The starting design is an antibody Fv set against the protein annotated as Transcription regulator TrmB N-terminal domain-containing protein, from Bacteria candidate phyla. All structures and binding effects here come from computation, and none is a laboratory measurement.

Target, possibly a single domain: MDLSTSVDFWSELDADVLRCLVERHGEMTPAEIGRDLGISEGAVCSILGMLVEAGRVRICSVEGIV

Starting design: VH: EVQLQQSGPELEKPGASVKISCKASGYTFTDYLMNWVKQSNGKSLEWIGNIDPRDDRTSYNQKFKGRATLTVDKSSSTAYMQLKSLTSEDSAVYYCARLDIYYGILDYWGQGTTLTVSS VL: DIQMTQSPASLSASVGETVTITCRASKNIIKFLAWYQQKQGKSPQLLVYNTNNLFEGVPSRFSGSGSGTQFSLKINSLQPEDFGSYYCQHTLYYRTTFGGGTKLEIK

A model of the two together, with the target as the first chain:
């Protein structure tokens, strides 16, 4: 059993994503965040959804893909 | 069509170095990370490391840190893996595989390069 | 790093049978898991991504499931071309790890 799984794994990732946005750029794409942090863009999107719900991140623009 | 063409088989002696190439075509080289994977005895897959062609940033499996060096040549869309201080434990098939940055998947693989290290 | 533990290491089955391969992650990876198939003498090929999405051209007899730390690949009604090795891999970080593999052999 890996004791690291009992730690709030997502709070570390959430903090990293938020820090990336605050320190480097006010606005970044999920791809840019992922490439900077070494996290798949899909995972970054999941994290951003939670941060938006928590009021810590604002979505500035979106694009529909048909 | 996406293709990753690796250099041919290598035969080396213990203590030597080897450099394997992976020529990419059919896509924008800088849009994907290049990964290297070791397969021993046709069984386990072991991630060696990756390189981001945009800025040459690398990450390595600790087992290979200090012995493996990943580089790219953007002008020829070619990735390289150098492995030094070879032992018989390095005898394996080595793959390059590109990483899709959205899904984190290795969607295209090279054909593999067989390395044999024997005295 | 996230360790991936795959079982069984080998499995014998007949054409027409249904088999299930399992994969456990040492940390919560949500749904960020892929499965690869490797036929004898060939490179690995992607089968499933994000736990349960079939890659293009993969037959519907393959299905993935799971979440968090426990994942499965199910192959219904085995065909001769399904025999080979199967590997799981987390897709959360670019620096990644593979499961130890499962060799699926014809009985």
């Amino acid at each position: 059993m890996d004791l690291s799984t009992s730690v709030d794994f997502w709070s570390e990732l959430d903090a990293d994503v938020l820090r990336c946005l605050v320190e480097r750029h006010g606005e970044m794409t999920p791809a840019e965040i992922g490439r900077d942090l070494g996290i798949s863009e899909g995972a970054v999107c999941s994290i951003l959804g939670m941060l938006v719900e928590a009021g810590r991140v604002r979505i500035c623009s979106v694009e529909g893909i048909v | 069509e996406v293709q990753l063409q690796q250099s041919g088989p290598e035969l080396e002696k213990p203590g030597a170095s080897v450099k394997i190439s992976c020529k990419a075509s059919g896509y924008t080289f800088t849009d994907y990370l290049m990964n290297w994977v070791k397969q021993s005895n046709g069984k386990s897959l072991e991630w060696i490391g990756n390189i981001d062609p945009r800025d040459d940033r690398t990450s390595y499996n600790q087992k290979f840190k200090g012995r493996a060096t990943l580089t790219v040549d953007k002008s020829s869309s070619t990735a390289y893996m150098q492995l030094k201080s070879l032992t018989s434990e390095d005898s394996a098939v080595y793959y390059c595989a590109r990483l899709d940055i959205y899904y984190g998947i290795l969607d295209y693989w090279g054909q593999g390069t067989t390395l044999t290290v024997s005295s | 790093d996230i360790q991936m533990t795959q079982s069984p290491a080998s499995l014998s089955a007949s054409v027409g049978e249904t088999v299930t391969i399992t994969c456990r992650a040492s940390k919560n990876i949500i749904k960020f898991l892929a499965w690869y198939q490797q036929k004898q003498g060939k490179s690995p090929q992607l089968l499933v991504y994000n736990t349960n999405n079939l890659f293009e051209g993969v037959p519907s007899r393959f299905s993935g499931s799971g979440s968090g730390t426990q994942f499965s690949l199910k192959i219904n009604s085995l065909q001769p071309e399904d025999f080979g090795s199967y590997y799981c891999q987390h897709t959360l970080y670019y620096r990644t790890t593979f499961g130890g593999g499962t060799k699926l052999e014809i009985k």

Numbering is sequential along each chain. Antibody residues are marked VH or VL, and the rest belong to the target.

The Fv sits on a short target loop, G38 to S40, and nearby helices. In CDR-L3, VL Y94 lies across G34, R35 and the loop, while VL T91 and VL L92 hydrogen-bond to S40. Other VL side chains cover F9, W10 and L13. CDR-H3 pairs its backbone with E41 and G42, and VH D52 forms a salt bridge with R35. This design is the first template, and a mutant replaces the template only by outperforming it.

What does VL Y94R do to the fit over the target loop?

Result: Computed binding goes down. Arginine keeps the backbone hydrogen bond to G38 but rests on that residue alone, giving up tyrosine's contact with G34, R35, I39 and S40. A flexible, charged chain probably covers this glycine-rich surface less well than a flat ring.

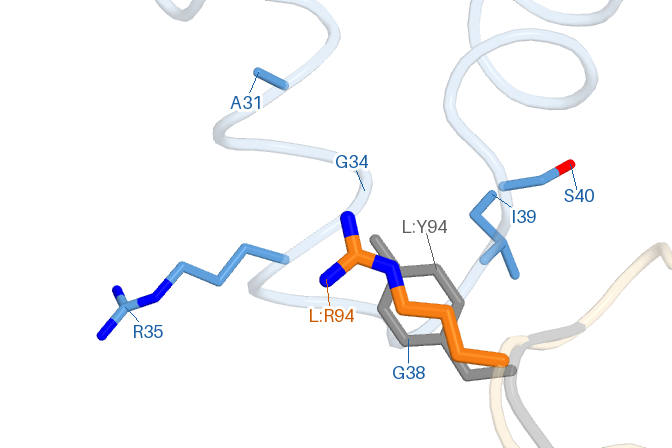
VL Y94R near target G34, R35 and G38 to S40, with the old side chain gray, the new one orange and target residues blue. Throughout, dashed lines are the polar contacts of just the one model drawn; only those that persist from model to model count as bonds in the text.

How does VH Y102H, in CDR-H3, fare together with VL Y94L?

Result: The pair underperforms in silico. Histidine hydrogen-bonds to E41 but loses the backbone bond to it and no longer lies against G42. Leucine still covers the loop but misses G34 and R35. Either loss of coverage could contribute.

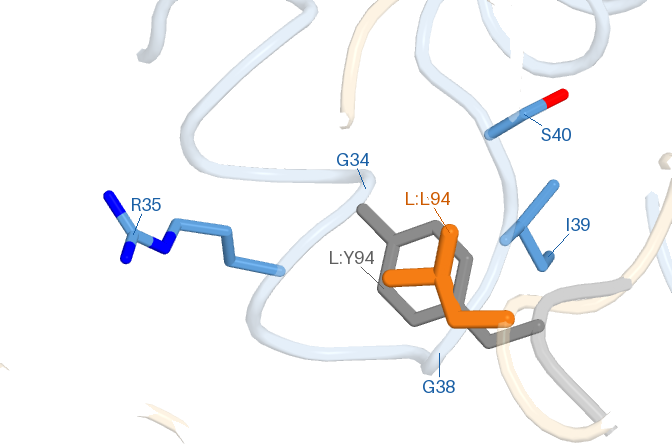
VL Y94L beside target G34, R35 and G38 to S40.

What follows from combining VH T30D, VH D31E, VH G104L and VL Y94A?

Result: The combination is predicted to be severely damaging, and no reliable binding pose emerges. In the template, VH T30 bonds to R35 through its backbone, VH D31 grazes R35 and VH G104 grazes S40. Removing the VL Y94 ring or crowding S40 with leucine are plausible causes, though neither is isolated.

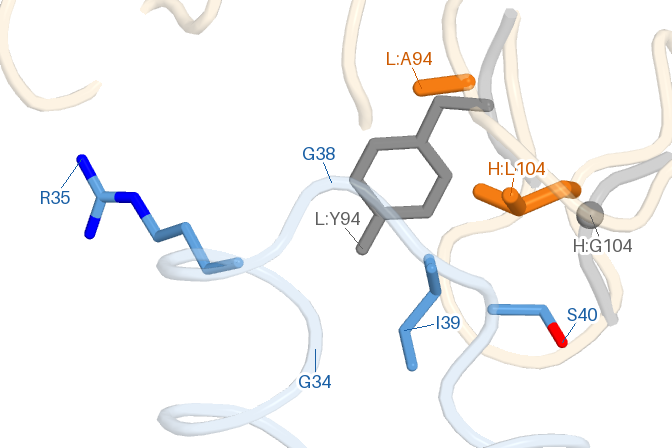
VL Y94A and VH G104L around target G34, R35 and G38 to S40.

Suppose the edits are VH Y103R and VL Y93H?

Result: This mutant is computed to be strongly unfavorable, with its placement uncertain. VH Y103 only brushes S40 in the template, whereas VL Y93 rests on F9, L13 and I39. The more polar histidine may suit that oily patch poorly, but the arginine could also be responsible.

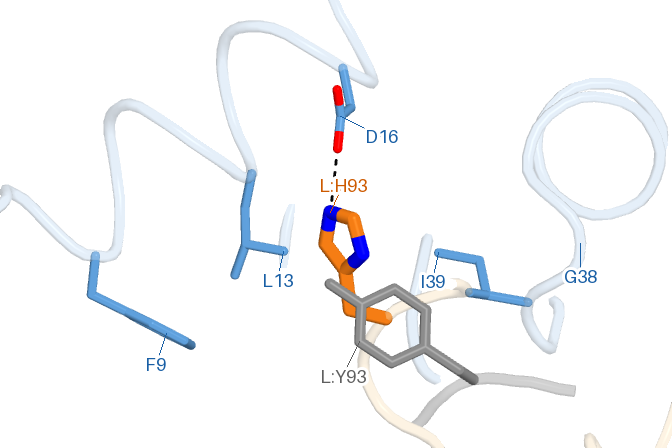
VL Y93H near target F9, L13 and I39.

What happens with VL I30N, in CDR-L1 beside target W10?

Result: The edit is predicted to be advantageous, and this mutant becomes the template. Asparagine lies against W10 as isoleucine did, and VL F32 now reaches W10 too. Replacing the branched side chain may let the loop settle more closely around the indole ring.

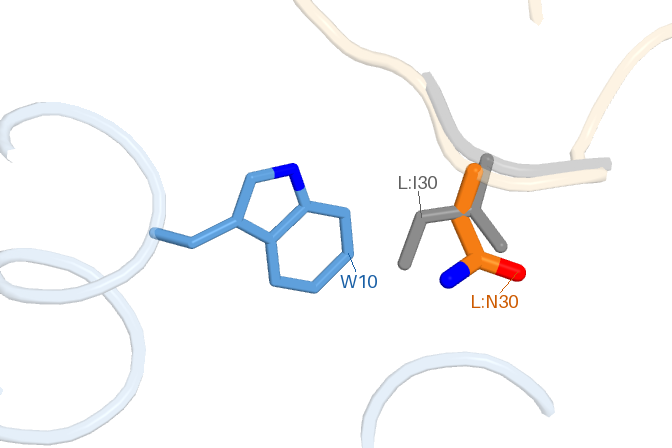
VL I30N next to target W10.

How does the template respond to VH Y32N, VH D52G, VL N30V and VL Y93F?

Result: The set is predicted to be tolerated, with no clear gain, so the template stays. Valine keeps the W10 contact, phenylalanine keeps F9, L13 and I39, and VH Y32N gives up only a marginal touch on R35. Glycine removes the VH D52 salt bridge, but VH D55 forms one with R35 instead, which may compensate.

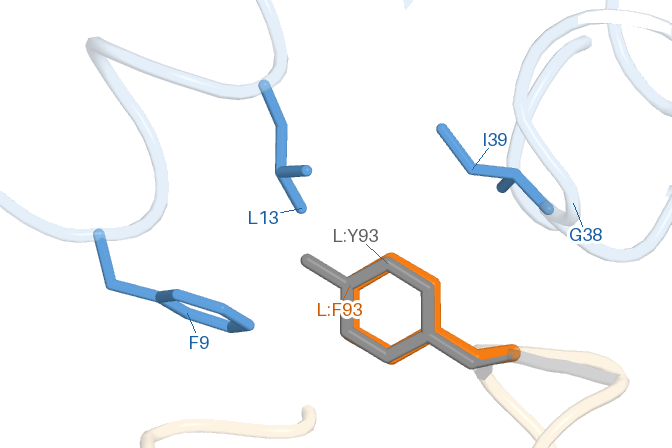
VL Y93F with target F9, L13 and I39.

What comes of pairing VH G104Y with VL F32L?

Result: Computed binding goes down sharply, and the model finds no dependable pose. The edits put a large ring where glycine sits near S40 and remove the ring that covers W10, G42 and A43. Crowding, lost packing or both could be at work.

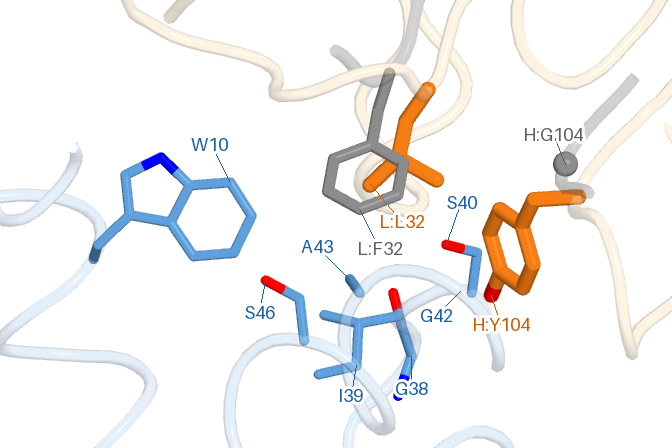
VL F32L and VH G104Y around target W10, S40, G42 and A43.

And if VL F32L is paired with VH Y102E?

Result: This mutant underperforms badly in silico. Leucine still touches W10, G42 and A43. Glutamate, however, loses both the backbone bond and the packing with G42, and brings negative charge close to E41. VL L92 also loses a hydrogen bond to S40. Repulsion is a likely contributor, although the leucine's share is unknown.

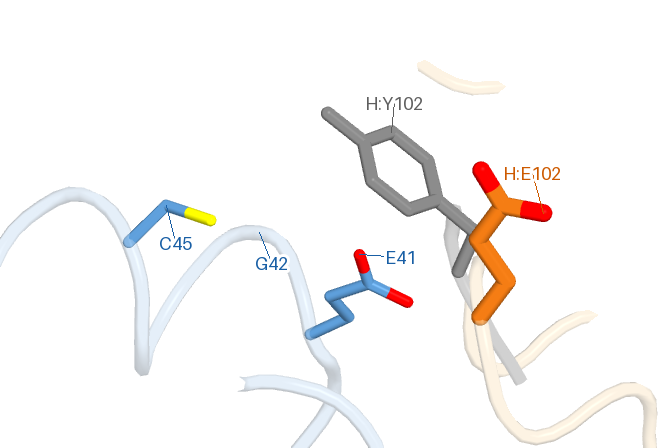
VH Y102E beside target E41, G42 and C45.

What is the effect of VL Y94S alone?

Result: It is computed to be highly unfavorable. Serine keeps the backbone bond to G38 but loses all of tyrosine's packing, along with the hydrogen bond that tyrosine makes to the I39 backbone in this template. A hydroxyl on so short a side chain apparently cannot stand in for the ring.

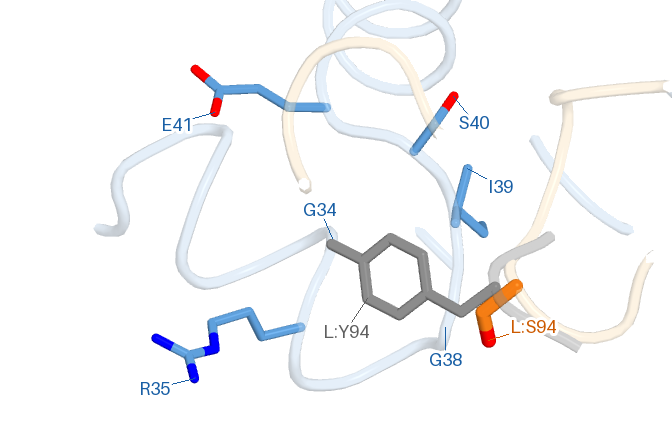
VL Y94S near target G34, R35 and G38 to E41.

What if VH D31E accompanies VL L92V, VL Y93W and VL Y94D?

Result: The predicted damage is severe, and the complex cannot be placed with confidence. The VH edit lies at the fringe near R35. The others rewrite the CDR-L3 stretch that covers F9, W10, L13 and the loop, so disruption there seems likelier, though no single edit can be blamed.

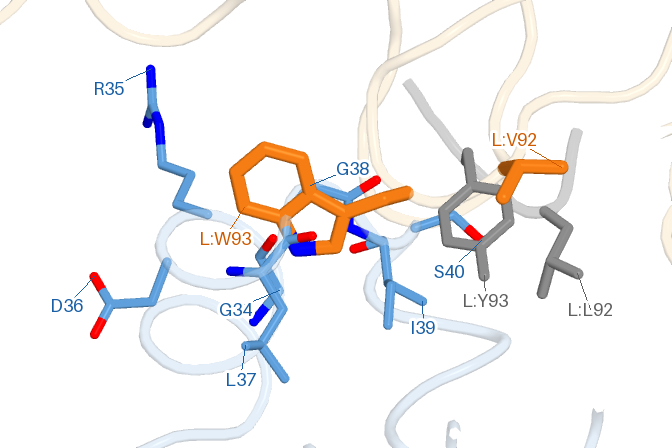
VL L92V and VL Y93W, overlaid on the template's pose, with target G34 to S40.

How does VH Y102V compare with the template?

Result: Computed binding goes down. Valine preserves the backbone bonds to E41 and G42 but no longer packs against either, and the hold of CDR-L3 on S40 loosens. This suggests that the ring adds something backbone pairing cannot supply.

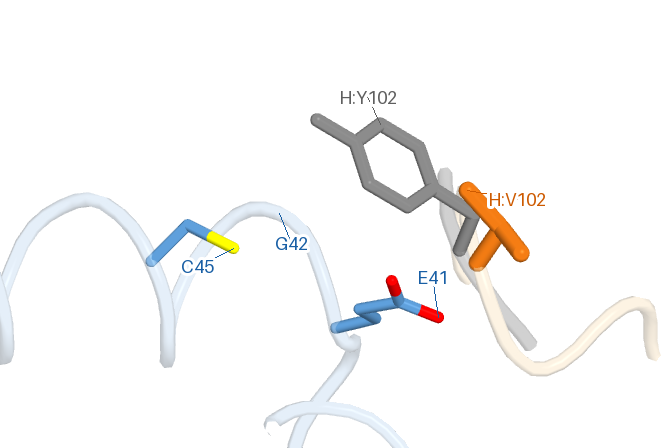
VH Y102V beside target E41, G42 and C45.

What do VH R57T, in CDR-H2, and VL Y93M do together?

Result: The mutant outperforms the template in silico and replaces it. Threonine loses arginine's hydrogen bond to the R35 backbone, methionine keeps only F9 of tyrosine's partners, and VL Y94 slips off R35. These losses do not explain the gain. Less positive charge near R35 may help, but neither edit is tested alone.

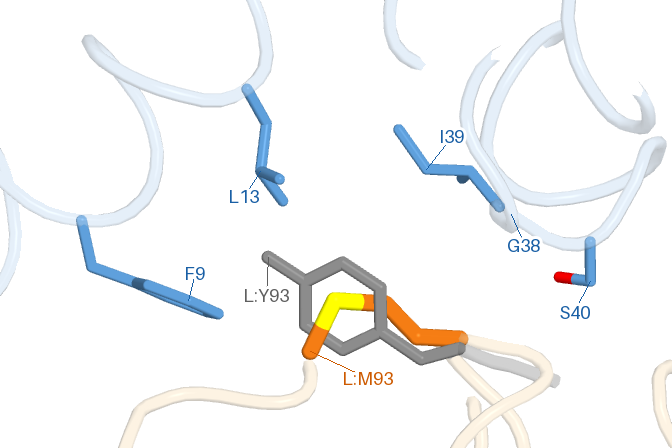
VL Y93M near target F9, L13 and I39.

What happens when VL N28T joins VL Y94N?

Result: The pair is predicted to be very damaging, leaving no trustworthy pose. In the template, VL N28 lies against W10 and bonds to it through its backbone, while VL Y94 covers the loop. The small polar residue at VL 94 recalls the serine mutant, but the threonine may add to the loss.

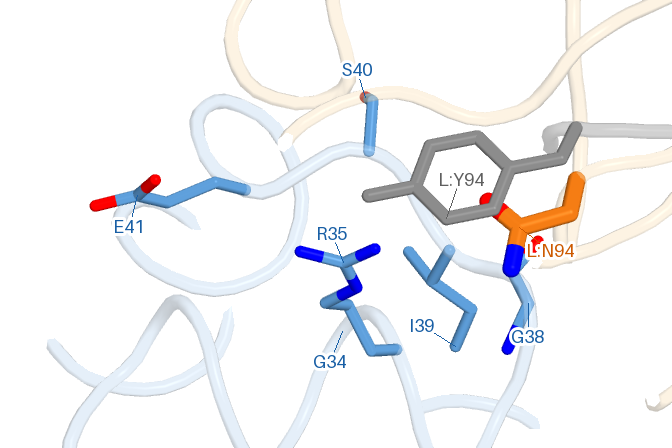
VL Y94N, overlaid on the template's pose, with target G34, R35 and G38 to E41.

How does VL Y94L fare without a partner edit?

Result: It is computed to be unfavorable. Leucine still covers G38, I39 and S40 but loses the G34 contact and the hydrogen bond to the I39 backbone. VH Y102 also loses its backbone bond to E41. Hydrophobic bulk seems to do only part of tyrosine's job.

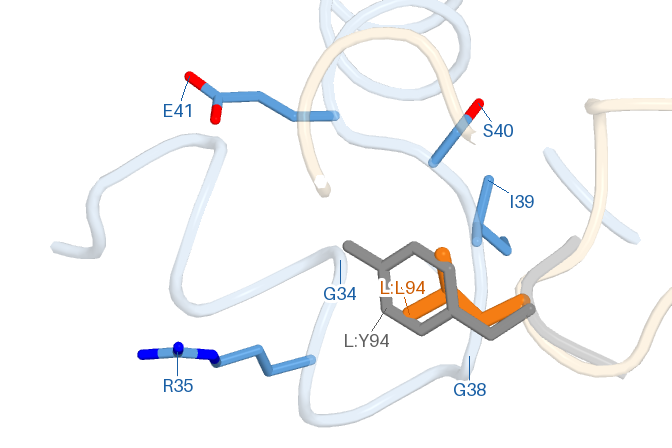
VL Y94L with target G34, R35 and G38 to E41.

What about VL Y94P?

Result: Computed binding falls steeply. Proline touches only I39, and the backbone bond to G38 disappears, as might be expected of a residue with no amide hydrogen. VH contacts with R35 are lost as well, suggesting that the disturbance spreads across the interface.

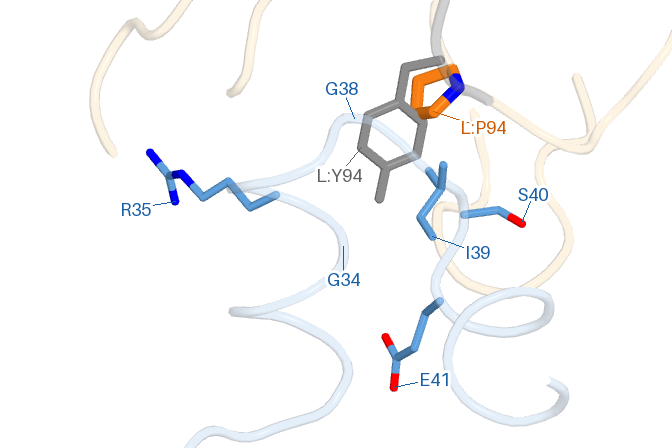
VL Y94P with target G34, R35 and G38 to E41.

What do VH D31E, VH R54N, VH I101L and VH Y102F do as a group?

Result: The group is computed to be favorable and is carried forward. Phenylalanine keeps the packing and backbone bonds with E41 and G42, so the tyrosine hydroxyl looks dispensable. Leucine keeps the backbone bond to E41 but leaves R35, and glutamate remains peripheral. Asparagine removes a positive charge beside R35, a plausible benefit that cannot be separated from the other edits.

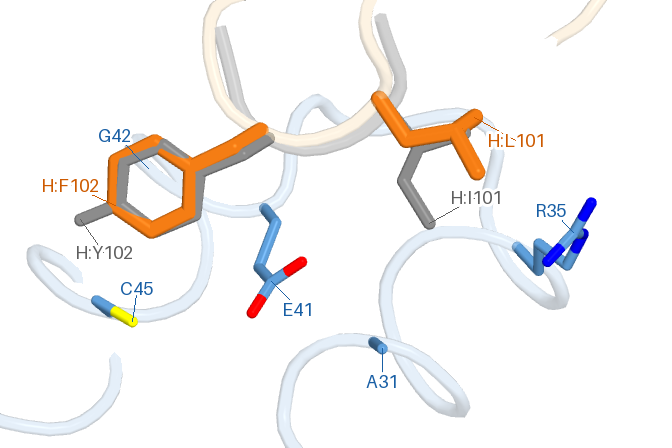
VH Y102F and VH I101L near target R35, E41 and G42.

This mutant is the best design overall, with a confidently modelled interface and predicted binding far better than the start. It carries VH D31E, R54N, R57T, I101L and Y102F, plus VL I30N and Y93M.

Final design: VH: EVQLQQSGPELEKPGASVKISCKASGYTFTEYLMNWVKQSNGKSLEWIGNIDPNDDTTSYNQKFKGRATLTVDKSSSTAYMQLKSLTSEDSAVYYCARLDLFYGILDYWGQGTTLTVSS VL: DIQMTQSPASLSASVGETVTITCRASKNINKFLAWYQQKQGKSPQLLVYNTNNLFEGVPSRFSGSGSGTQFSLKINSLQPEDFGSYYCQHTLMYRTTFGGGTKLEIK

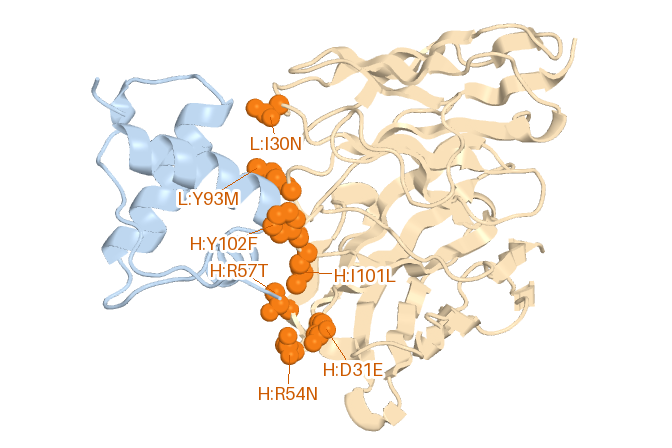
The whole final complex, with the target pale blue, the binder pale orange and side chains that differ from the start as orange spheres.

The predictions favor a binder that joins backbone hydrogen bonds along target G38 to G42 with broad side-chain cover. The clearest preference is tyrosine at VL 94, where every replacement tried alone underperforms, serine and proline most of all. VH 102 favors an uncharged ring, tyrosine or phenylalanine, over E41 and G42, with the backbones of VH 101 and VH 102 supplying the hydrogen bonds.

On the F9, W10 and L13 patch, the predictions favor leucine at VL 92, methionine or a tyrosine-sized hydrophobic ring at VL 93, and asparagine at VL 30 with phenylalanine retained at VL 32. Around R35, they favor an acidic partner such as VH D52 and, more tentatively, neutral residues at VH 54 and VH 57. They argue against small residues or proline at VL 94. Negative charge beside E41 and bulk at VH 104 also look best avoided, although both are tested only alongside other edits.